# Reshaping a nanobody against a HicB family protein

The target is a HicB family protein from Cyanophyceae.

Target sequence: MLTYKGYTGNIEIDLDTGILFGRVLDIKDVITFQGQTVEEARQEFYNSIDDYLEFCEELGETPEQPLADQLTFQKTP

Starting nanobody: QVQLVESGGGLVQTGGSLRLSCAASGRTSSIQVMGWFRQAPGKEREFVSSIRLFNDDTFYANSVKGRFTISRDNAKNTVYLQMNSLKAEDTAVYYCAALSFYRGEDVDEERYRYWGQGTQVTVSS

All structures and binding outcomes here are computed predictions, untested by experiment.

## 1. Tyr112→Arg/Arg113→His

Tyr112→Arg/Arg113→His, in CDR3, is predicted to weaken binding greatly. In the starting nanobody, Arg113 forms salt bridges with target Glu54 and Glu58, hydrogen-bonds to the Asp51 backbone and lies against Phe55, which Tyr112 only grazes. The mutant cannot be placed reliably, perhaps because histidine is too short and too weakly charged for this acidic helix.

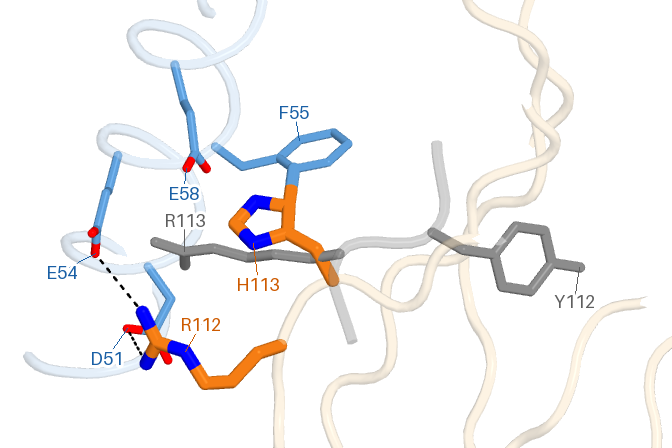
Arg113→His and Tyr112→Arg beside target Asp51, Glu54, Phe55 and Glu58, with old side chains gray, new ones orange and target residues blue. Throughout, dashed lines are the polar contacts of just the one model drawn; only those that persist from model to model count as bonds in the text.

## 2. Arg27→His/Phe101→Tyr/Arg113→Asn

With Arg27→His/Phe101→Tyr/Arg113→Asn, the modelled interaction gets weaker. CDR1's Arg27 had paired with target Asp51, while CDR3's Phe101 nestled among target Asp29, Tyr52, Phe55 and Cys56. No dependable binding mode emerges. Removing the arginines' charges may matter, as may adding a hydroxyl at 101, and the starting nanobody remains the current lead.

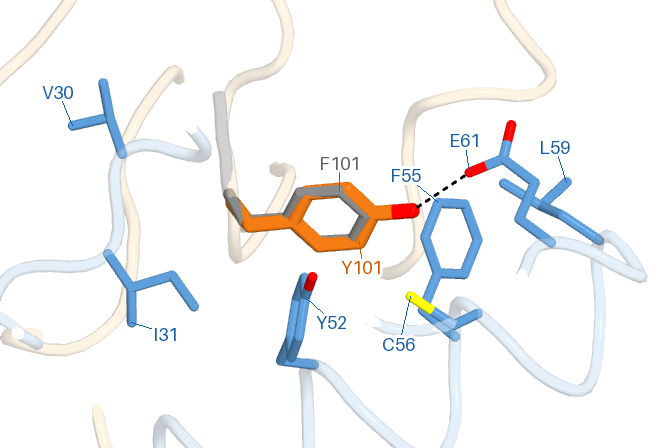
Phe101→Tyr among target Val30, Ile31, Tyr52, Phe55 and Cys56.

## 3. Ser30→Thr/Ser100→Val

Ser30→Thr/Ser100→Val is expected to enhance affinity, and this mutant becomes the current lead. Both serines had scarcely reached the target. Thr30, in CDR1, now rests against target Asn47, Ser48 and Asp51 and hydrogen-bonds to Asp51, while Val100, in CDR3, meets Asp51 and Phe55. Slightly larger, branched side chains probably fill space along the helix, outweighing the loss of binder Arg103's bonds to target Tyr52 and Glu61.

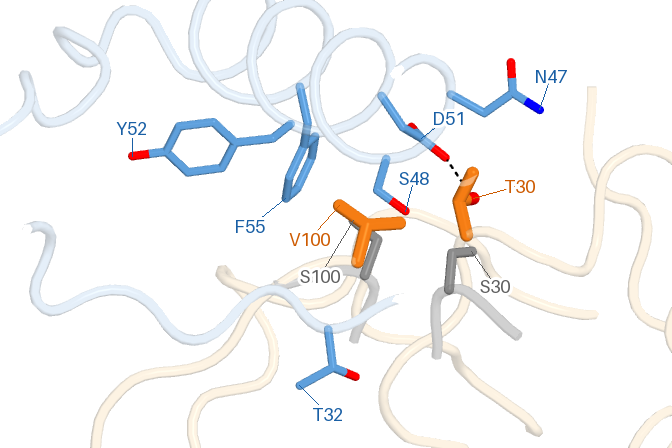
Ser30→Thr and Ser100→Val facing target Asn47, Ser48, Asp51 and Phe55.

## 4. Arg27→Gly/Tyr112→Arg

Arg27→Gly/Tyr112→Arg is expected to reduce affinity sharply. In the current lead, Arg27 merely brushes target Asn47 and Tyr112 target Phe55, so these contacts do not explain why the mutant lacks a convincing pose. Glycine might loosen CDR1, or Tyr112 might support the shape of CDR3.

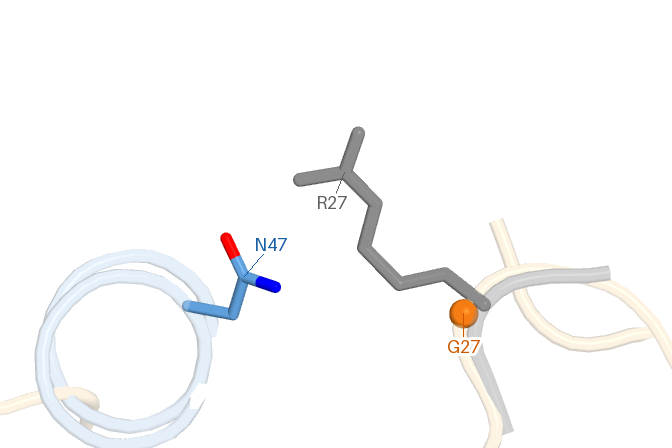
Arg27→Gly near target Asn47, with the mutant overlaid on the current lead's pose.

## 5. Thr30→Asp/Arg113→Ile

The modelled interaction gets much weaker with Thr30→Asp/Arg113→Ile, and the mutant's placement is uncertain. Thr30 had hydrogen-bonded to target Asp51, and Arg113 had paired with Asp51, Glu54 and Glu58. Adding a negative charge while removing a positive one probably suits this acidic surface poorly.

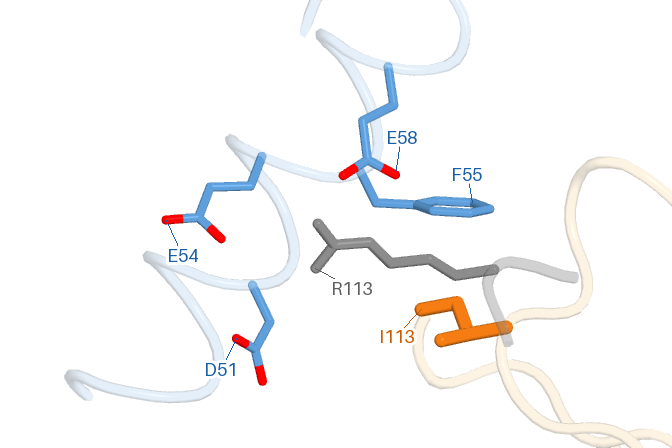
Arg113→Ile opposite target Asp51, Glu54, Phe55 and Glu58.

## 6. Tyr102→Phe/Arg111→Tyr

In CDR3, Tyr102→Phe/Arg111→Tyr is predicted to strengthen binding, and both substitutions are carried forward. Phe102 keeps the backbone hydrogen bond and packing with target Val30, neither needing the hydroxyl. Where Arg111 only skimmed the surface, Tyr111 leans on target Leu59 and Glu61 and hydrogen-bonds to Glu61, a plausible contribution to the gain. Binder Arg103 also recovers its salt bridge with Glu61.

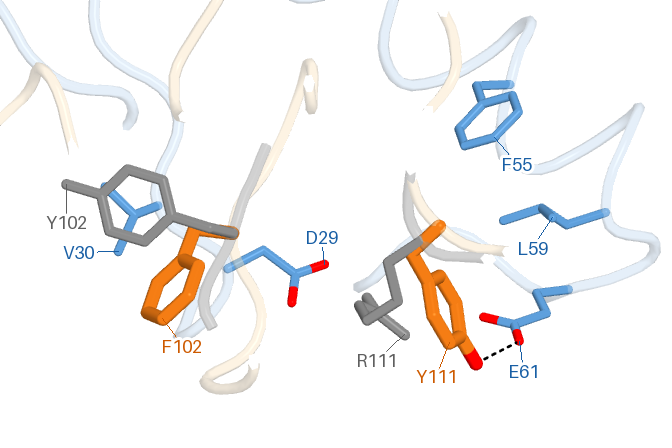
Tyr102→Phe and Arg111→Tyr with target Asp29, Val30, Phe55, Leu59 and Glu61.

## 7. Tyr111→Phe/Tyr114→Met

A large drop in affinity is expected from Tyr111→Phe/Tyr114→Met. These CDR3 tyrosines had hydrogen-bonded to target Glu61 and Asp51, respectively, and neither new side chain can donate such a bond. The mutant has no trustworthy pose, which suggests that at least one hydroxyl matters, though position 114 also loses its ring.

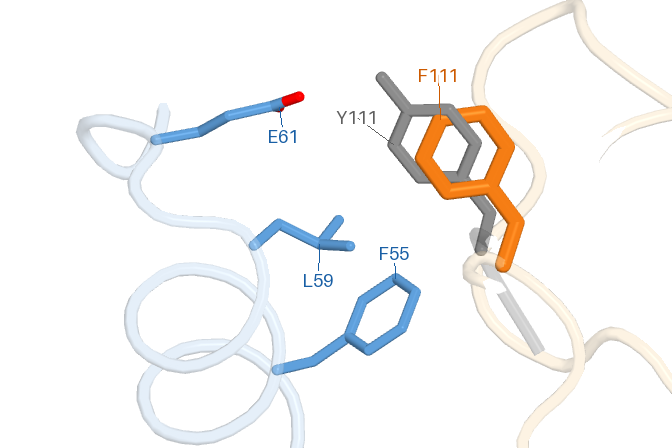
Tyr111→Phe beside target Phe55, Leu59 and Glu61.

## 8. Thr30→Ala/Phe101→Val/Arg113→Tyr

Thr30→Ala/Phe101→Val/Arg113→Tyr makes the modelled interaction far weaker, leaving the binding mode unresolved. The substitutions remove the hydroxyl that bonded to target Asp51, the ring that sat against Ile31 and Tyr52, and the charge that paired with Asp51, Glu54 and Glu58. Any of these losses could be responsible.

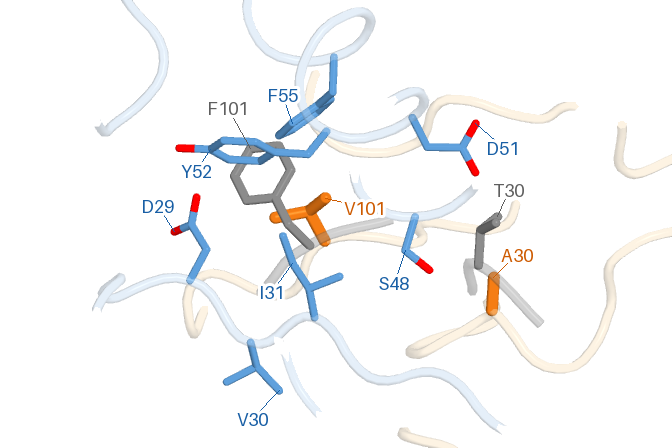
Phe101→Val and Thr30→Ala near target Asp29, Ile31, Ser48, Asp51 and Tyr52.

## 9. Arg27→Pro/Tyr114→Lys

Arg27→Pro/Tyr114→Lys is predicted to weaken binding severely. Pro27 gives up arginine's hydrogen bond to target Asn47 and only grazes Glu44. Lys114, despite its complementary charge, fails to replace tyrosine's bond to target Asp51. Binder Thr30 loses its own bond to Asp51, possibly because proline reshapes CDR1.

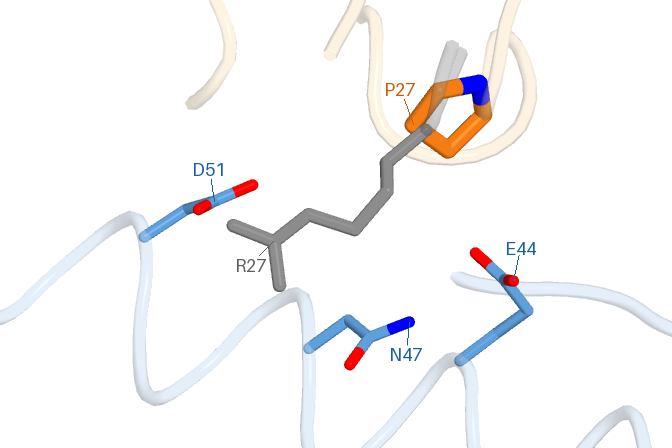
Arg27→Pro alongside target Glu44, Asn47 and Asp51.

## 10. Phe102→Val/Glu110→Lys

With Phe102→Val/Glu110→Lys, the modelled interaction gets stronger, giving a new current lead. Val102 preserves the backbone hydrogen bond and packing with target Val30, so a ring seems unnecessary there. Further along CDR3, Glu110 had hardly met the target, whereas Lys110 forms a salt bridge with its Glu61. The charge reversal plausibly helps near so many acidic residues, although it is not tested alone.

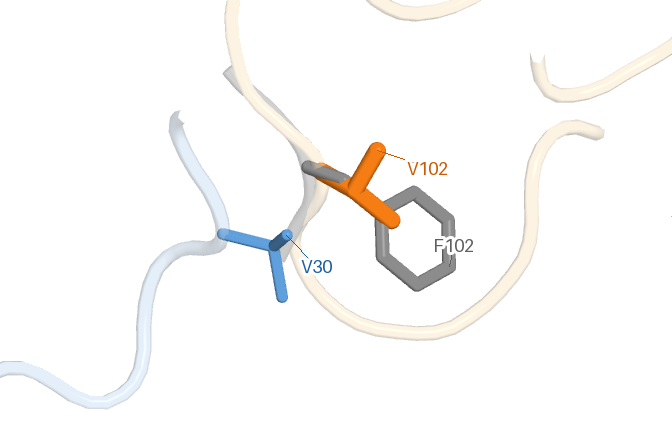
Phe102→Val next to target Val30.

## 11. Arg27→Gln/Val100→Tyr/Tyr114→Asn

Arg27→Gln/Val100→Tyr/Tyr114→Asn is expected to reduce affinity. Gln27 loses touch with target Asn47, and the shorter Asn114 drops the hydrogen bond to target Asp51. Val100 had fitted against Asp51 and Phe55 on that helix, but Tyr100 makes only a glancing contact with Asp51. Extra bulk does not guarantee closer packing.

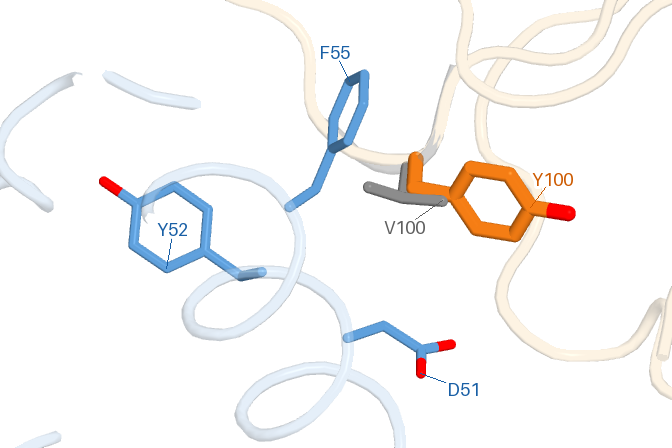
Val100→Tyr facing target Asp51, Tyr52 and Phe55.

## 12. Arg27→Gln/Ser29→Pro

The CDR1 pair Arg27→Gln/Ser29→Pro is predicted to weaken binding. Gln27 again lets go of target Asn47, and Pro29 trades serine's hydrogen bond with target Glu44 for contact with Asp51. Binder Thr30 switches its hydrogen bond from Asp51 to Glu44, suggesting that the loop sits differently on the helix.

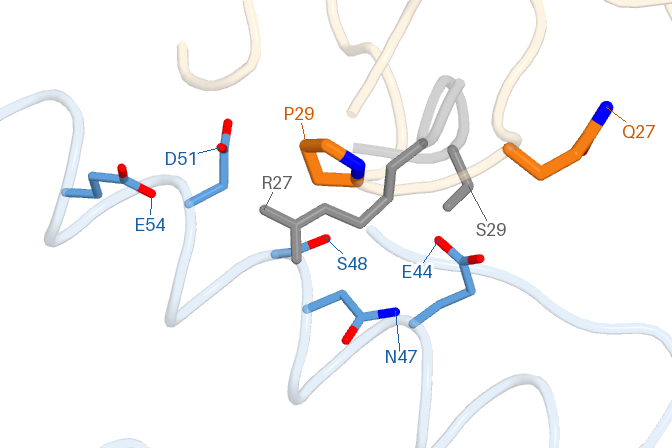
Ser29→Pro and Arg27→Gln along target Glu44, Asn47, Ser48, Asp51 and Glu54.

## 13. Ile31→Leu/Leu53→Met/Leu99→Asn

Ile31→Leu/Leu53→Met/Leu99→Asn, one substitution in each CDR, is expected to enhance affinity, and all three join the current lead. Positions 31 and 53 make no lasting target contact before or after, while Asn99 newly meets target Phe55. Elsewhere, binder Arg27 regains its salt bridge with target Asp51, but Val100 parts from Phe55 and Arg113 from the Asp51 backbone. These mixed changes do not clearly explain the gain.

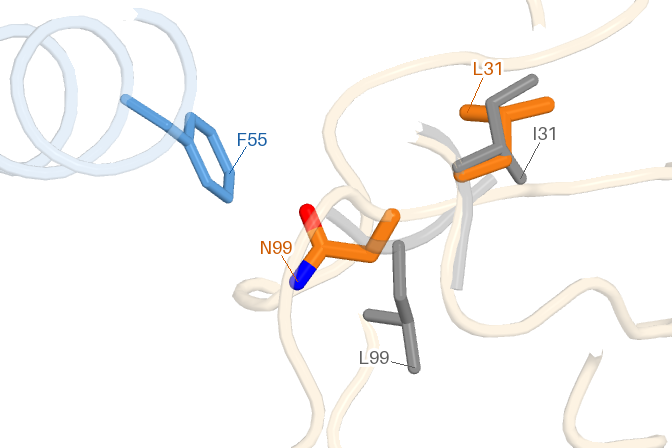
Leu99→Asn and Ile31→Leu with target Phe55.

## 14. Val100→Phe/Phe101→Asp

Much weaker binding is predicted for Val100→Phe/Phe101→Asp. Phe100 reaches target Tyr52 and Phe55 as well as Asp51, but Asp101 loses the old ring's contacts with those aromatic residues. It still touches target Ile31 and puts a negative charge close to Asp29. Repulsion and a charge in hydrophobic surroundings probably outweigh any added packing.

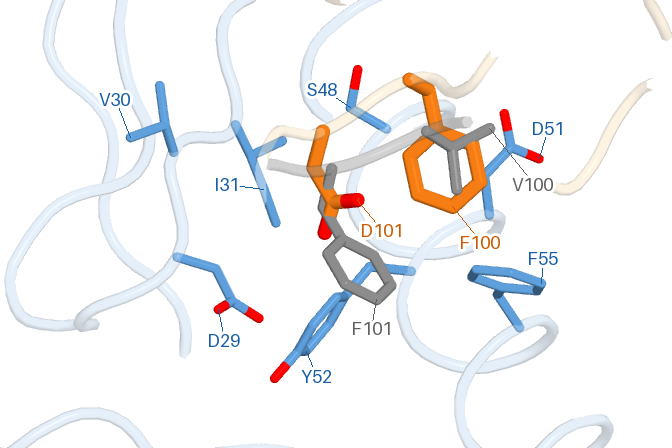
Phe101→Asp and Val100→Phe among target Asp29, Ile31, Asp51, Tyr52 and Phe55.

## 15. Gln32→Tyr/Asn99→Phe/Phe101→Met

Gln32→Tyr/Asn99→Phe/Phe101→Met is expected to reduce affinity greatly, and no reliable complex emerges. CDR1's Gln32 had hydrogen-bonded to the backbone and side chain of target Thr32, an arrangement tyrosine is unlikely to copy. Phe99 may crowd target Phe55, and flexible Met101 may fit against Ile31 and Tyr52 less well than a ring.

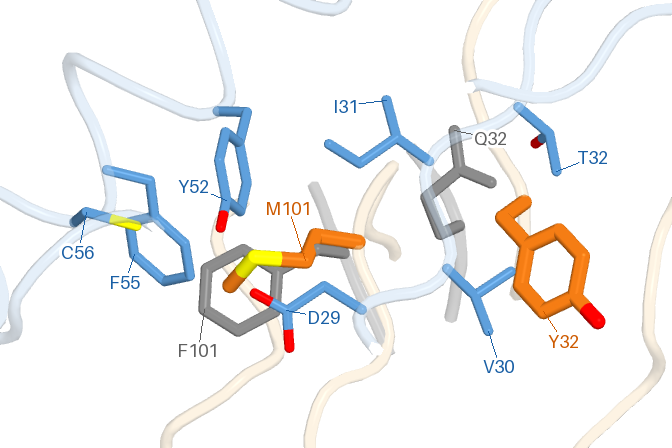
Phe101→Met and Gln32→Tyr near target Asp29, Ile31, Thr32, Tyr52 and Phe55.

## 16. Val102→Ile/Tyr111→Gly/Arg113→His

The modelled interaction gets far weaker with Val102→Ile/Tyr111→Gly/Arg113→His. Ile102 retains the backbone bond to target Val30, but Gly111 has no side chain to reach target Leu59 or Glu61. His113 rests on target Phe55 and Leu59 without arginine's salt bridges to Glu54 and Glu58. The losses at 111 and 113 are the likeliest causes.

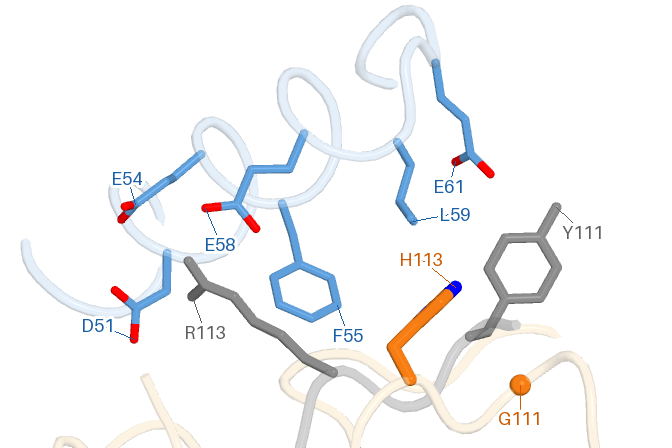
Arg113→His and Tyr111→Gly opposite target Glu54, Phe55, Glu58, Leu59 and Glu61.

## What the predictions favor

The best design is mutant 13, predicted to bind far more strongly than the starting nanobody. It carries Ser30→Thr/Ile31→Leu/Leu53→Met/Leu99→Asn/Ser100→Val/Tyr102→Val/Glu110→Lys/Arg111→Tyr.

Final nanobody: QVQLVESGGGLVQTGGSLRLSCAASGRTSTLQVMGWFRQAPGKEREFVSSIRMFNDDTFYANSVKGRFTISRDNAKNTVYLQMNSLKAEDTAVYYCAANVFVRGEDVDEKYYRYWGQGTQVTVSS

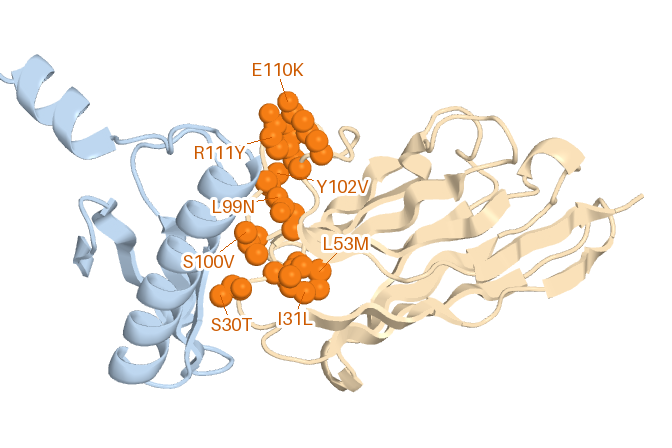
The whole final complex, with the target pale blue, the nanobody pale orange and side chains that differ from the start as orange spheres.

Along the target's acidic helix, the predictions favor positive charges and hydrogen-bond donors on the binder: Arg113 for Glu54 and Glu58, Ser29 for Glu44, and Arg27 and Thr30 for Asp51. Compact Asn99 and Val100 fit against the same helix. Binder Tyr111 offers a ring to target Leu59 and a hydroxyl to Glu61, while Arg103 pairs with Asp29 and Glu61. Lys110 suits the surface charge, although its salt bridge is not among the final model's contacts.

They also favor phenylalanine at binder position 101, against target Ile31, Tyr52 and Phe55. Beside it, binder Gln32 hydrogen-bonds to target Thr32, and Phe54 covers Val30 and Thr32. Position 102 bonds to Val30 through its backbone and accepts tyrosine, phenylalanine or valine.

The predictions disfavor aspartate at 30 or 101, proline at 27 or 29, and large rings at 100. Every mutant replacing Arg27, Phe101, Tyr112, Arg113 or Tyr114 also fares worse, so these are best kept. Because substitutions always come in groups, each preference is an inference about what this target favors: snug hydrophobic packing, ringed by side chains that complement its acidic residues.